An arginine in a loop, followed directly by a tryptophan and a phenylalanine, gave this site a positive charge right beside an aromatic patch. The target was an S-adenosyl-L-methionine-dependent methyltransferase from Mycobacteriaceae, and the binder a 64-residue minibinder.

Target: MILAAGMDARAYRLSWPDGTTVYELDQPEVIAAKAAALEGEQALCTRVAVGVDLTGDWTAALRANGFDDRRPTAWLAEGLLQYLDEAAVGTVFERVDALSATGSVLLYDVVGKTLLAAQLLAAVRQSMARNGAPWLFGTDQPAELAERHGWSAVVTDVAVPGNEWGRWFAPAVPMDVPDVPRGYFVEATK

Starting binder: MRELIEEVFEIYLKEVGEDDEEAKEILKRFKKRGYFTREERLKIAQNPLLGLYMYPFYKFIFFN

Here is the predicted structure of the unmutated complex.
Amino acid sequence: MILAAGMDARAYRLSWPDGTTVYELDQPEVIAAKAAALEGEQALCTRVAVGVDLTGDWTAALRANGFDDRRPTAWLAEGLLQYLDEAAVGTVFERVDALSATGSVLLYDVVGKTLLAAQLLAAVRQSMARNGAPWLFGTDQPAELAERHGWSAVVTDVAVPGNEWGRWFAPAVPMDVPDVPRGYFVEATK
Amino acid sequence: MRELIEEVFEIYLKEVGEDDEEAKEILKRFKKRGYFTREERLKIAQNPLLGLYMYPFYKFIFFN
């Protein structure tokens, strides 16, 4: 696998203060694959992989490895939420909120309901499910996930930065147009 | 993950891309060597239907 795992284009385009540690939330098996693919790669900041095991308490593991909940934290959850059921998504946001001091930032993406249910992709979704990666979650209120915990949030259609970089397959459509398959990038600040 | 990427790419070719000879060559090279080059990822990302089909792998294709 040749992916630069954990590279959210927004995270690499943002100017992080020197010495910033970014906590990347992902499924344990993805973290293992990313570690193998990233051997020899360099990031702009220190990155810590956090396995979000549905049955485990990964907050205890973070504290055992030196996490300080009195300092603002940078969180990254990319390509994750669509693979979690709604209860697990809720738990991730509850735990991130509980661990986050004022000034913390959470960068995440989420698929919209139209993309989740897109008929053209039915065979793709079935293939994903057969391989243990079903798409379980999407929302048309992507900011609400963070806002329910009092965070402020800015939402961008994934197509916007994709088109800015010349790496997207369709023009961006205004977000107030219904029934468009899209994903969302969200930057949330506590 | 490699096998899932191949399976999804083949679904594209079967359903809508049966005449997409460039995509067939891209998949053939991927099956042999296990990665897409930067140029190949750009071609996938800019293809209106293949890009959509490959959305589950978007951070591997679009932001790498």

All structures and outcomes here came from computation, and no affinity was measured. Every replacement was made in the binder, on the running best.

Round 1 combined Y35A, A45L, F57Y and Y58L, for a large predicted loss. Binder A45 had packed against target R167 and hydrogen-bonded backbone to backbone with F169, while binder Y58 had hydrogen-bonded to target D109, which a leucine side chain cannot do. The variant had no reliable pose, so new contacts were unknown.

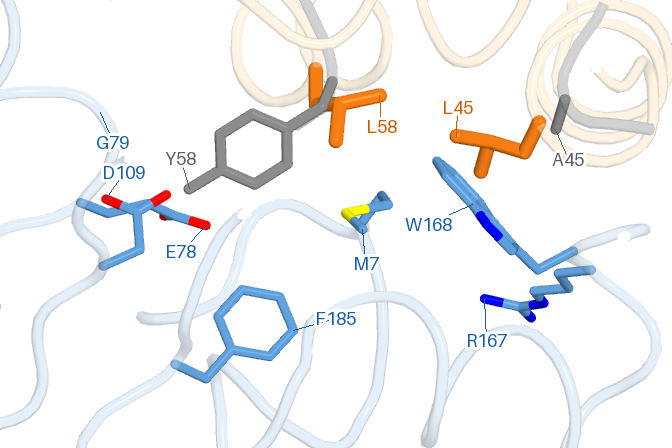
A45L and Y58L with target D109, R167 and F185; old side chains are gray, new ones orange and target residues blue. The close-ups each come from a single predicted structure, whose polar contacts are dashed; the discussion ignores those that don't recur across predictions.

With E7I, Y55I, K59N and F62I in round 2, predicted affinity was lower. Isoleucine could not reproduce E7's salt bridge to target R130, and the rings of Y55 and F62 had both rested on target W168 and F169. The complex could not be modelled confidently.

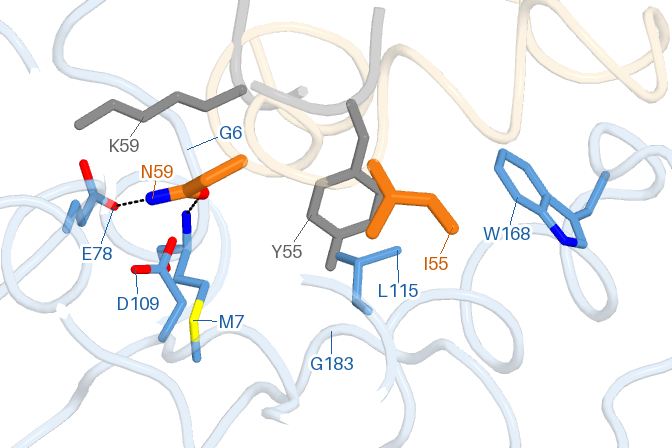
Y55I and K59N with target E78, L115 and W168.

Round 3, G51D with Y55F, was computed to be strongly unfavorable. Y55F removed the hydroxyl that could bond to the backbone of target G183, and G51D added charge where glycine had grazed target F169. With placement uncertain, either could have been responsible.

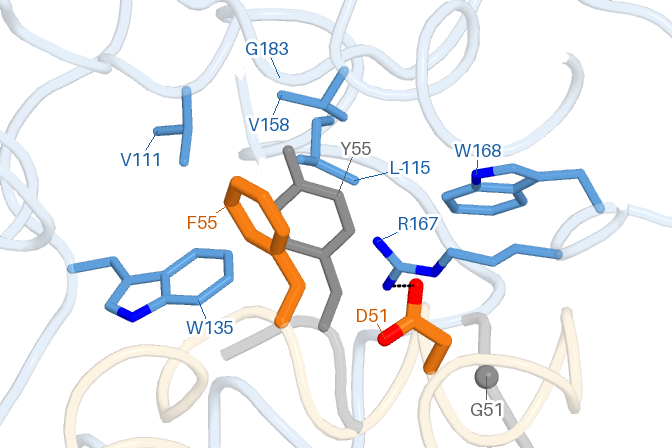
Y55F and G51D with target L115, W168 and G183.

A45G and G51E brought a large predicted loss in round 4, with no dependable pose. Glycine removed the methyl group that had met target R167, and glutamate may have crowded the surface near target F169.

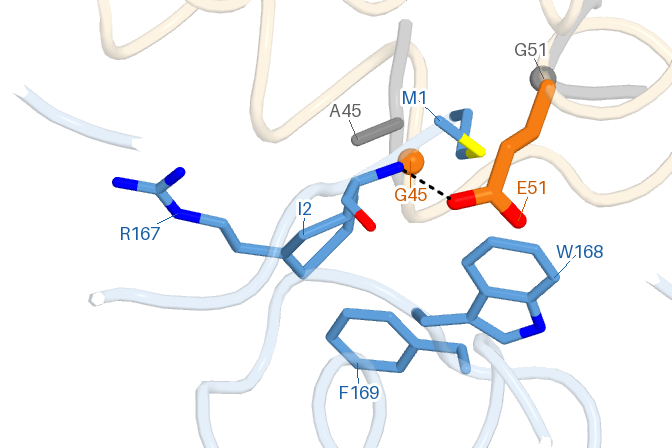
A45G and G51E with target R167, W168 and F169.

Round 5's variant, carrying L4H, L52I, Y58S and K59E, was expected to be a much weaker binder. K59E reversed a charge that had paired with target D26, and Y58S removed a ring from target F185. The model left the new contacts unresolved.

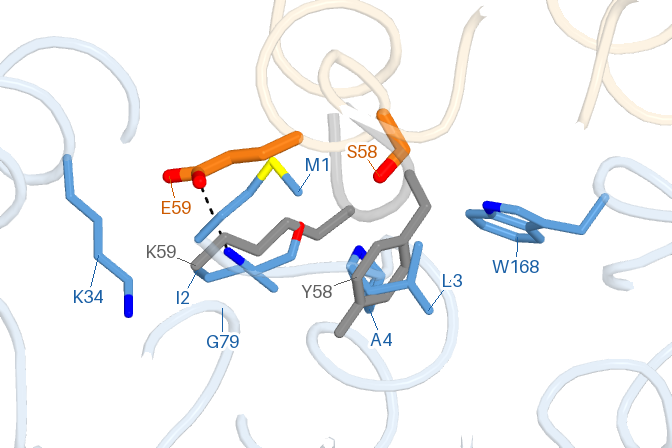
K59E and Y58S with target K34, G79 and W168.

In round 6, V8M, R41I, Q46K and Y58F left predicted affinity far lower. Binder Q46 had hydrogen-bonded to the backbone of target G166, and a lysine there might be repelled by neighboring R167. Y58F also removed the hydroxyl suited to target D109. No clear pose emerged.

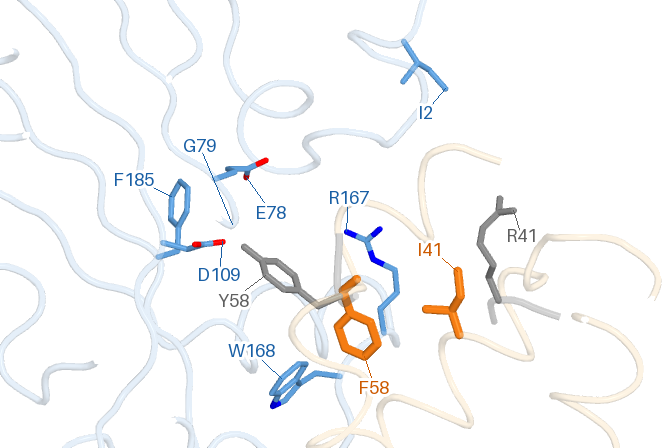
Y58F and R41I with target D109, R167 and F185.

K59Y and F60S produced a predicted gain in round 7 and were carried forward. In the binder's fifth helix, K59 had paired with target D26 but also lain near the like charge of K34. Tyrosine instead packed against target E78, G79, D109 and F185, and binder Y58 picked up target W168. Position 60 made no steady contact either way, so the repacking was a plausible, though unisolated, cause.

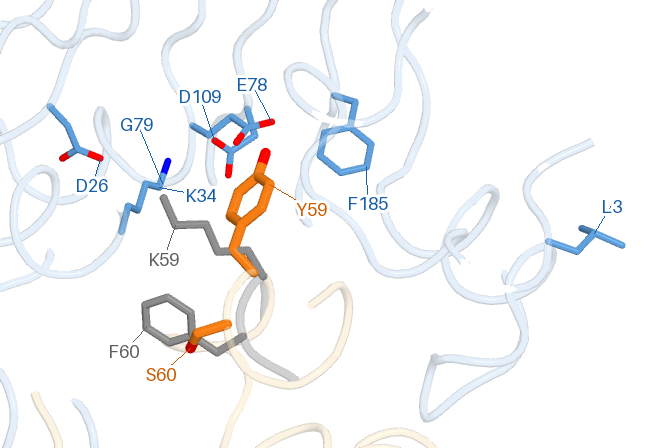
K59Y and F60S with target D26, K34, E78 and F185.

Round 8 paired L52I with F62L, which was computed to be favorable and became the running best. Binder residue 52 shifted from target L121 to L120 while holding F169. L62 kept the packing on target W168 and F169 and added a backbone hydrogen bond to R167, suggesting that this patch did not require a ring here.

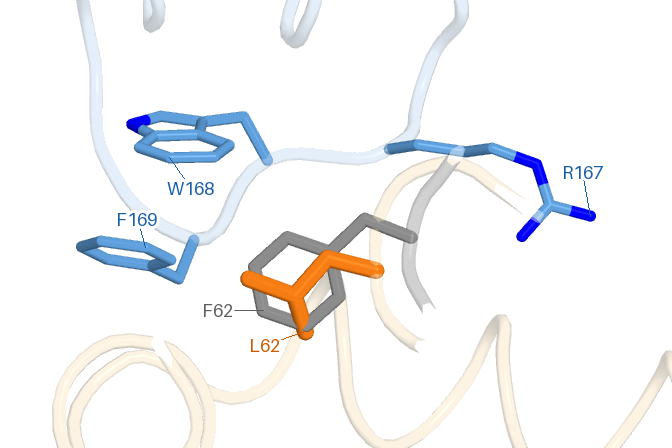
F62L with target R167, W168 and F169.

P48Y, G51L, L62E and N64I made round 9 a large predicted loss. L62E put a charge where leucine had covered target W168 and F169, and positions 48 and 51 grew bulkier beside F169. Lacking a trustworthy pose, these remained only possible causes.

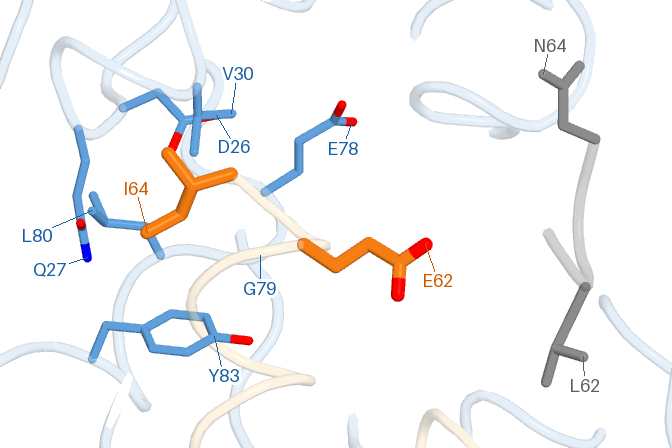
L62E and N64I, laid onto the earlier design's pose, with target D26, E78 and Y83.

Predicted affinity was higher with R41E, Y59P, L62F and N64K in round 10, and all four were kept. Binder R41 had only brushed target R167, whereas E41 formed a salt bridge with it, an appealing explanation that was never tested alone. K64 packed against R167 too, and F62 retained the aromatic patch.

P59 gave up most of the tyrosine's packing, but binder P56 gained a backbone hydrogen bond to target Q82 while leaving V124. Binder Y55 traded its hydrogen bond to target G183 for packing on G183 and V111, and I52 lost target L120.

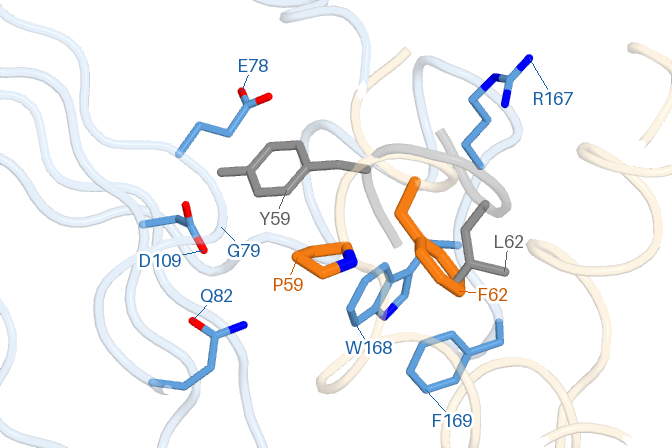
Y59P and L62F with target G79, Q82, W168 and F169.

Round 11, E15Q with A45G, was computed to be very unfavorable. Binder residue 15 only skimmed target L120 and A123, before and after. G45 made backbone hydrogen bonds to target W168 and F169 but lost alanine's packing on R167. That loss, or glycine's tendency to loosen a helix, may have outweighed the added bonding.

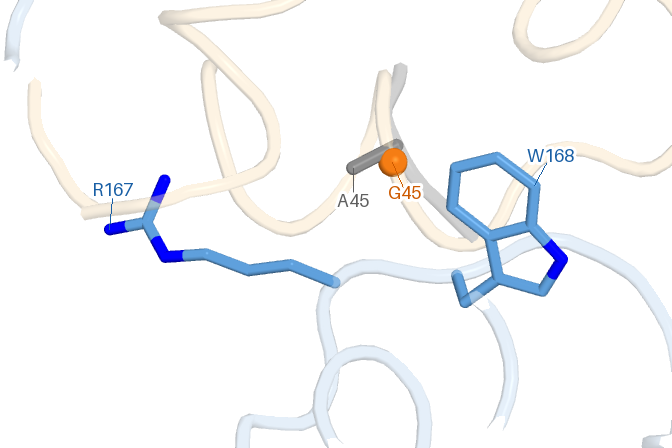
A45G with target R167 and W168.

A45W and P48I, in round 12, gave what was expected to be a far weaker binder, with no settled placement. Tryptophan was probably too large for a spot where the binder's backbone met that of target F169, though the lost proline could also have mattered.

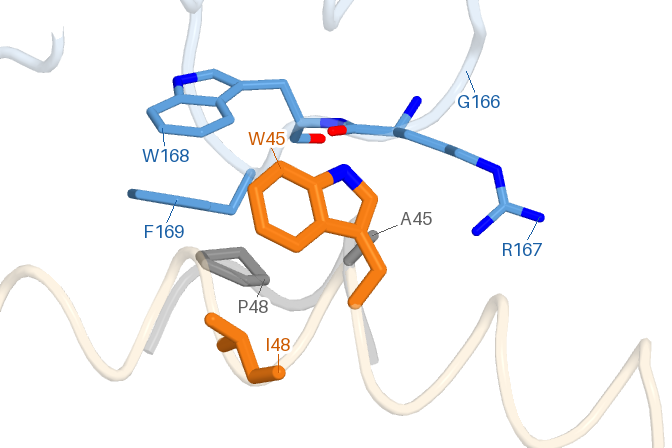
A45W and P48I, laid onto the earlier design's pose, with target R167, W168 and F169.

Round 13 introduced E7R, V8A, Y53D and K64E, and predicted affinity fell sharply. E7R turned the partner of target R130 into a like charge, while V8A and Y53D withdrew hydrophobic surface from target V124. Where this variant sat was uncertain.

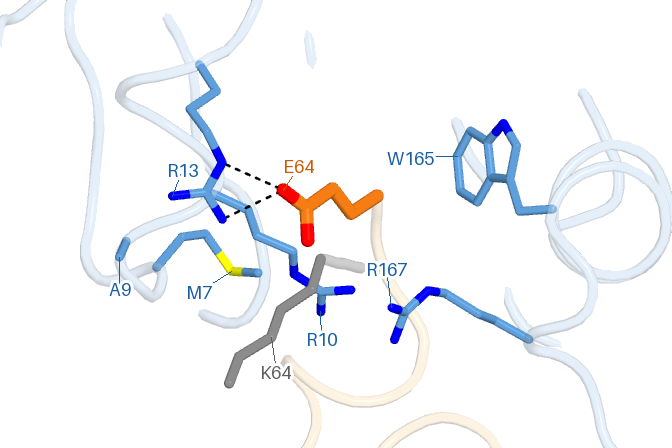
K64E with target R10, R13 and R167.

For P48Y and G51F in round 14, the result was a large predicted loss. Both original residues had only lightly touched target F169. There may have been no room for rings, but no convincing pose was available to show it.

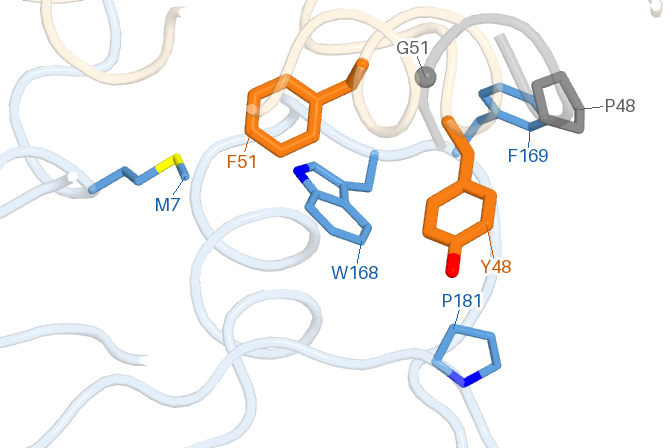
P48Y and G51F with target W168, F169 and P181.

G51V with F57H was computed to be highly unfavorable in round 15, leaving the pose undetermined. Binder F57 had packed on target M128, a contact less suited to polar histidine, and valine added branching where the helix had held glycine.

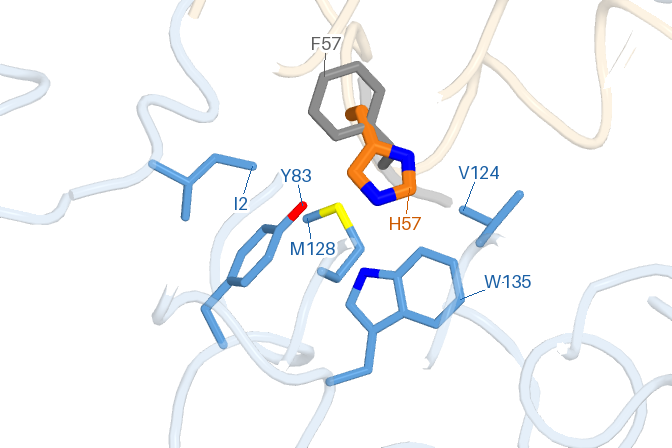
F57H, laid onto the earlier design's pose, with target Y83, V124 and M128.

Round 16 combined L42Q, Q46H, Y55I and P56V, and predicted affinity was much lower. Binder Y55 had spanned target V111, L115, W168, F169 and G183, probably beyond isoleucine's reach, and P56 had nestled against target L115 and W135. L42 and Q46 had held target R167 and G166, respectively. New contacts could not be assigned.

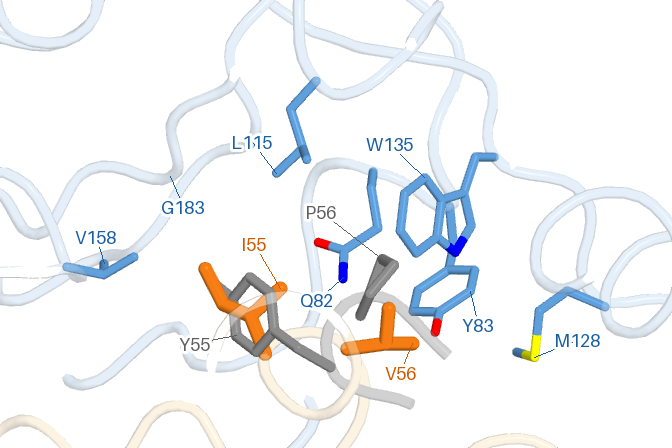
Y55I and P56V with target Q82, L115, W135 and G183.

The best design overall came from round 10. It differed from the start by R41E, L52I, K59P, F60S and N64K, had a confidently modelled interface, and was expected to be a much stronger binder.

Final binder: MRELIEEVFEIYLKEVGEDDEEAKEILKRFKKRGYFTREEELKIAQNPLLGIYMYPFYPSIFFK

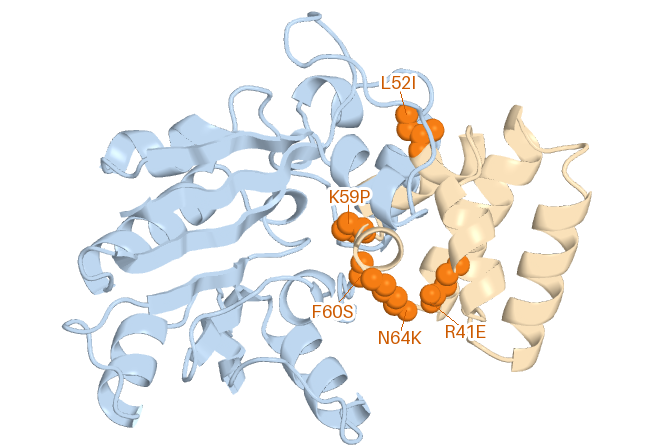
The final complex, with the target pale blue, the binder pale orange and side chains that differ from the start as orange spheres.

Since replacements always came in groups, the lessons were inferences. The predictions favored surrounding target R167 with an acid at binder position 41, a compact alanine at 45 and packing from L42 and K64. They favored hydrophobic cover for target W168 and F169: tyrosine at 55, leucine or isoleucine at 52, and phenylalanine or leucine at 62. Along the target's helices, the preferred designs kept binder V8, I11 and Y53 on V124, P56 on L115 and W135, F57 on M128, and acidic E7 opposite R130. Position 59 accepted uncharged tyrosine or proline.

The predictions argued against enlarging G51 or P48, shrinking or enlarging A45, replacing Y55 or Y58, and putting charge on the hydrophobic contacts. Every variant that did so was computed to be unfavorable.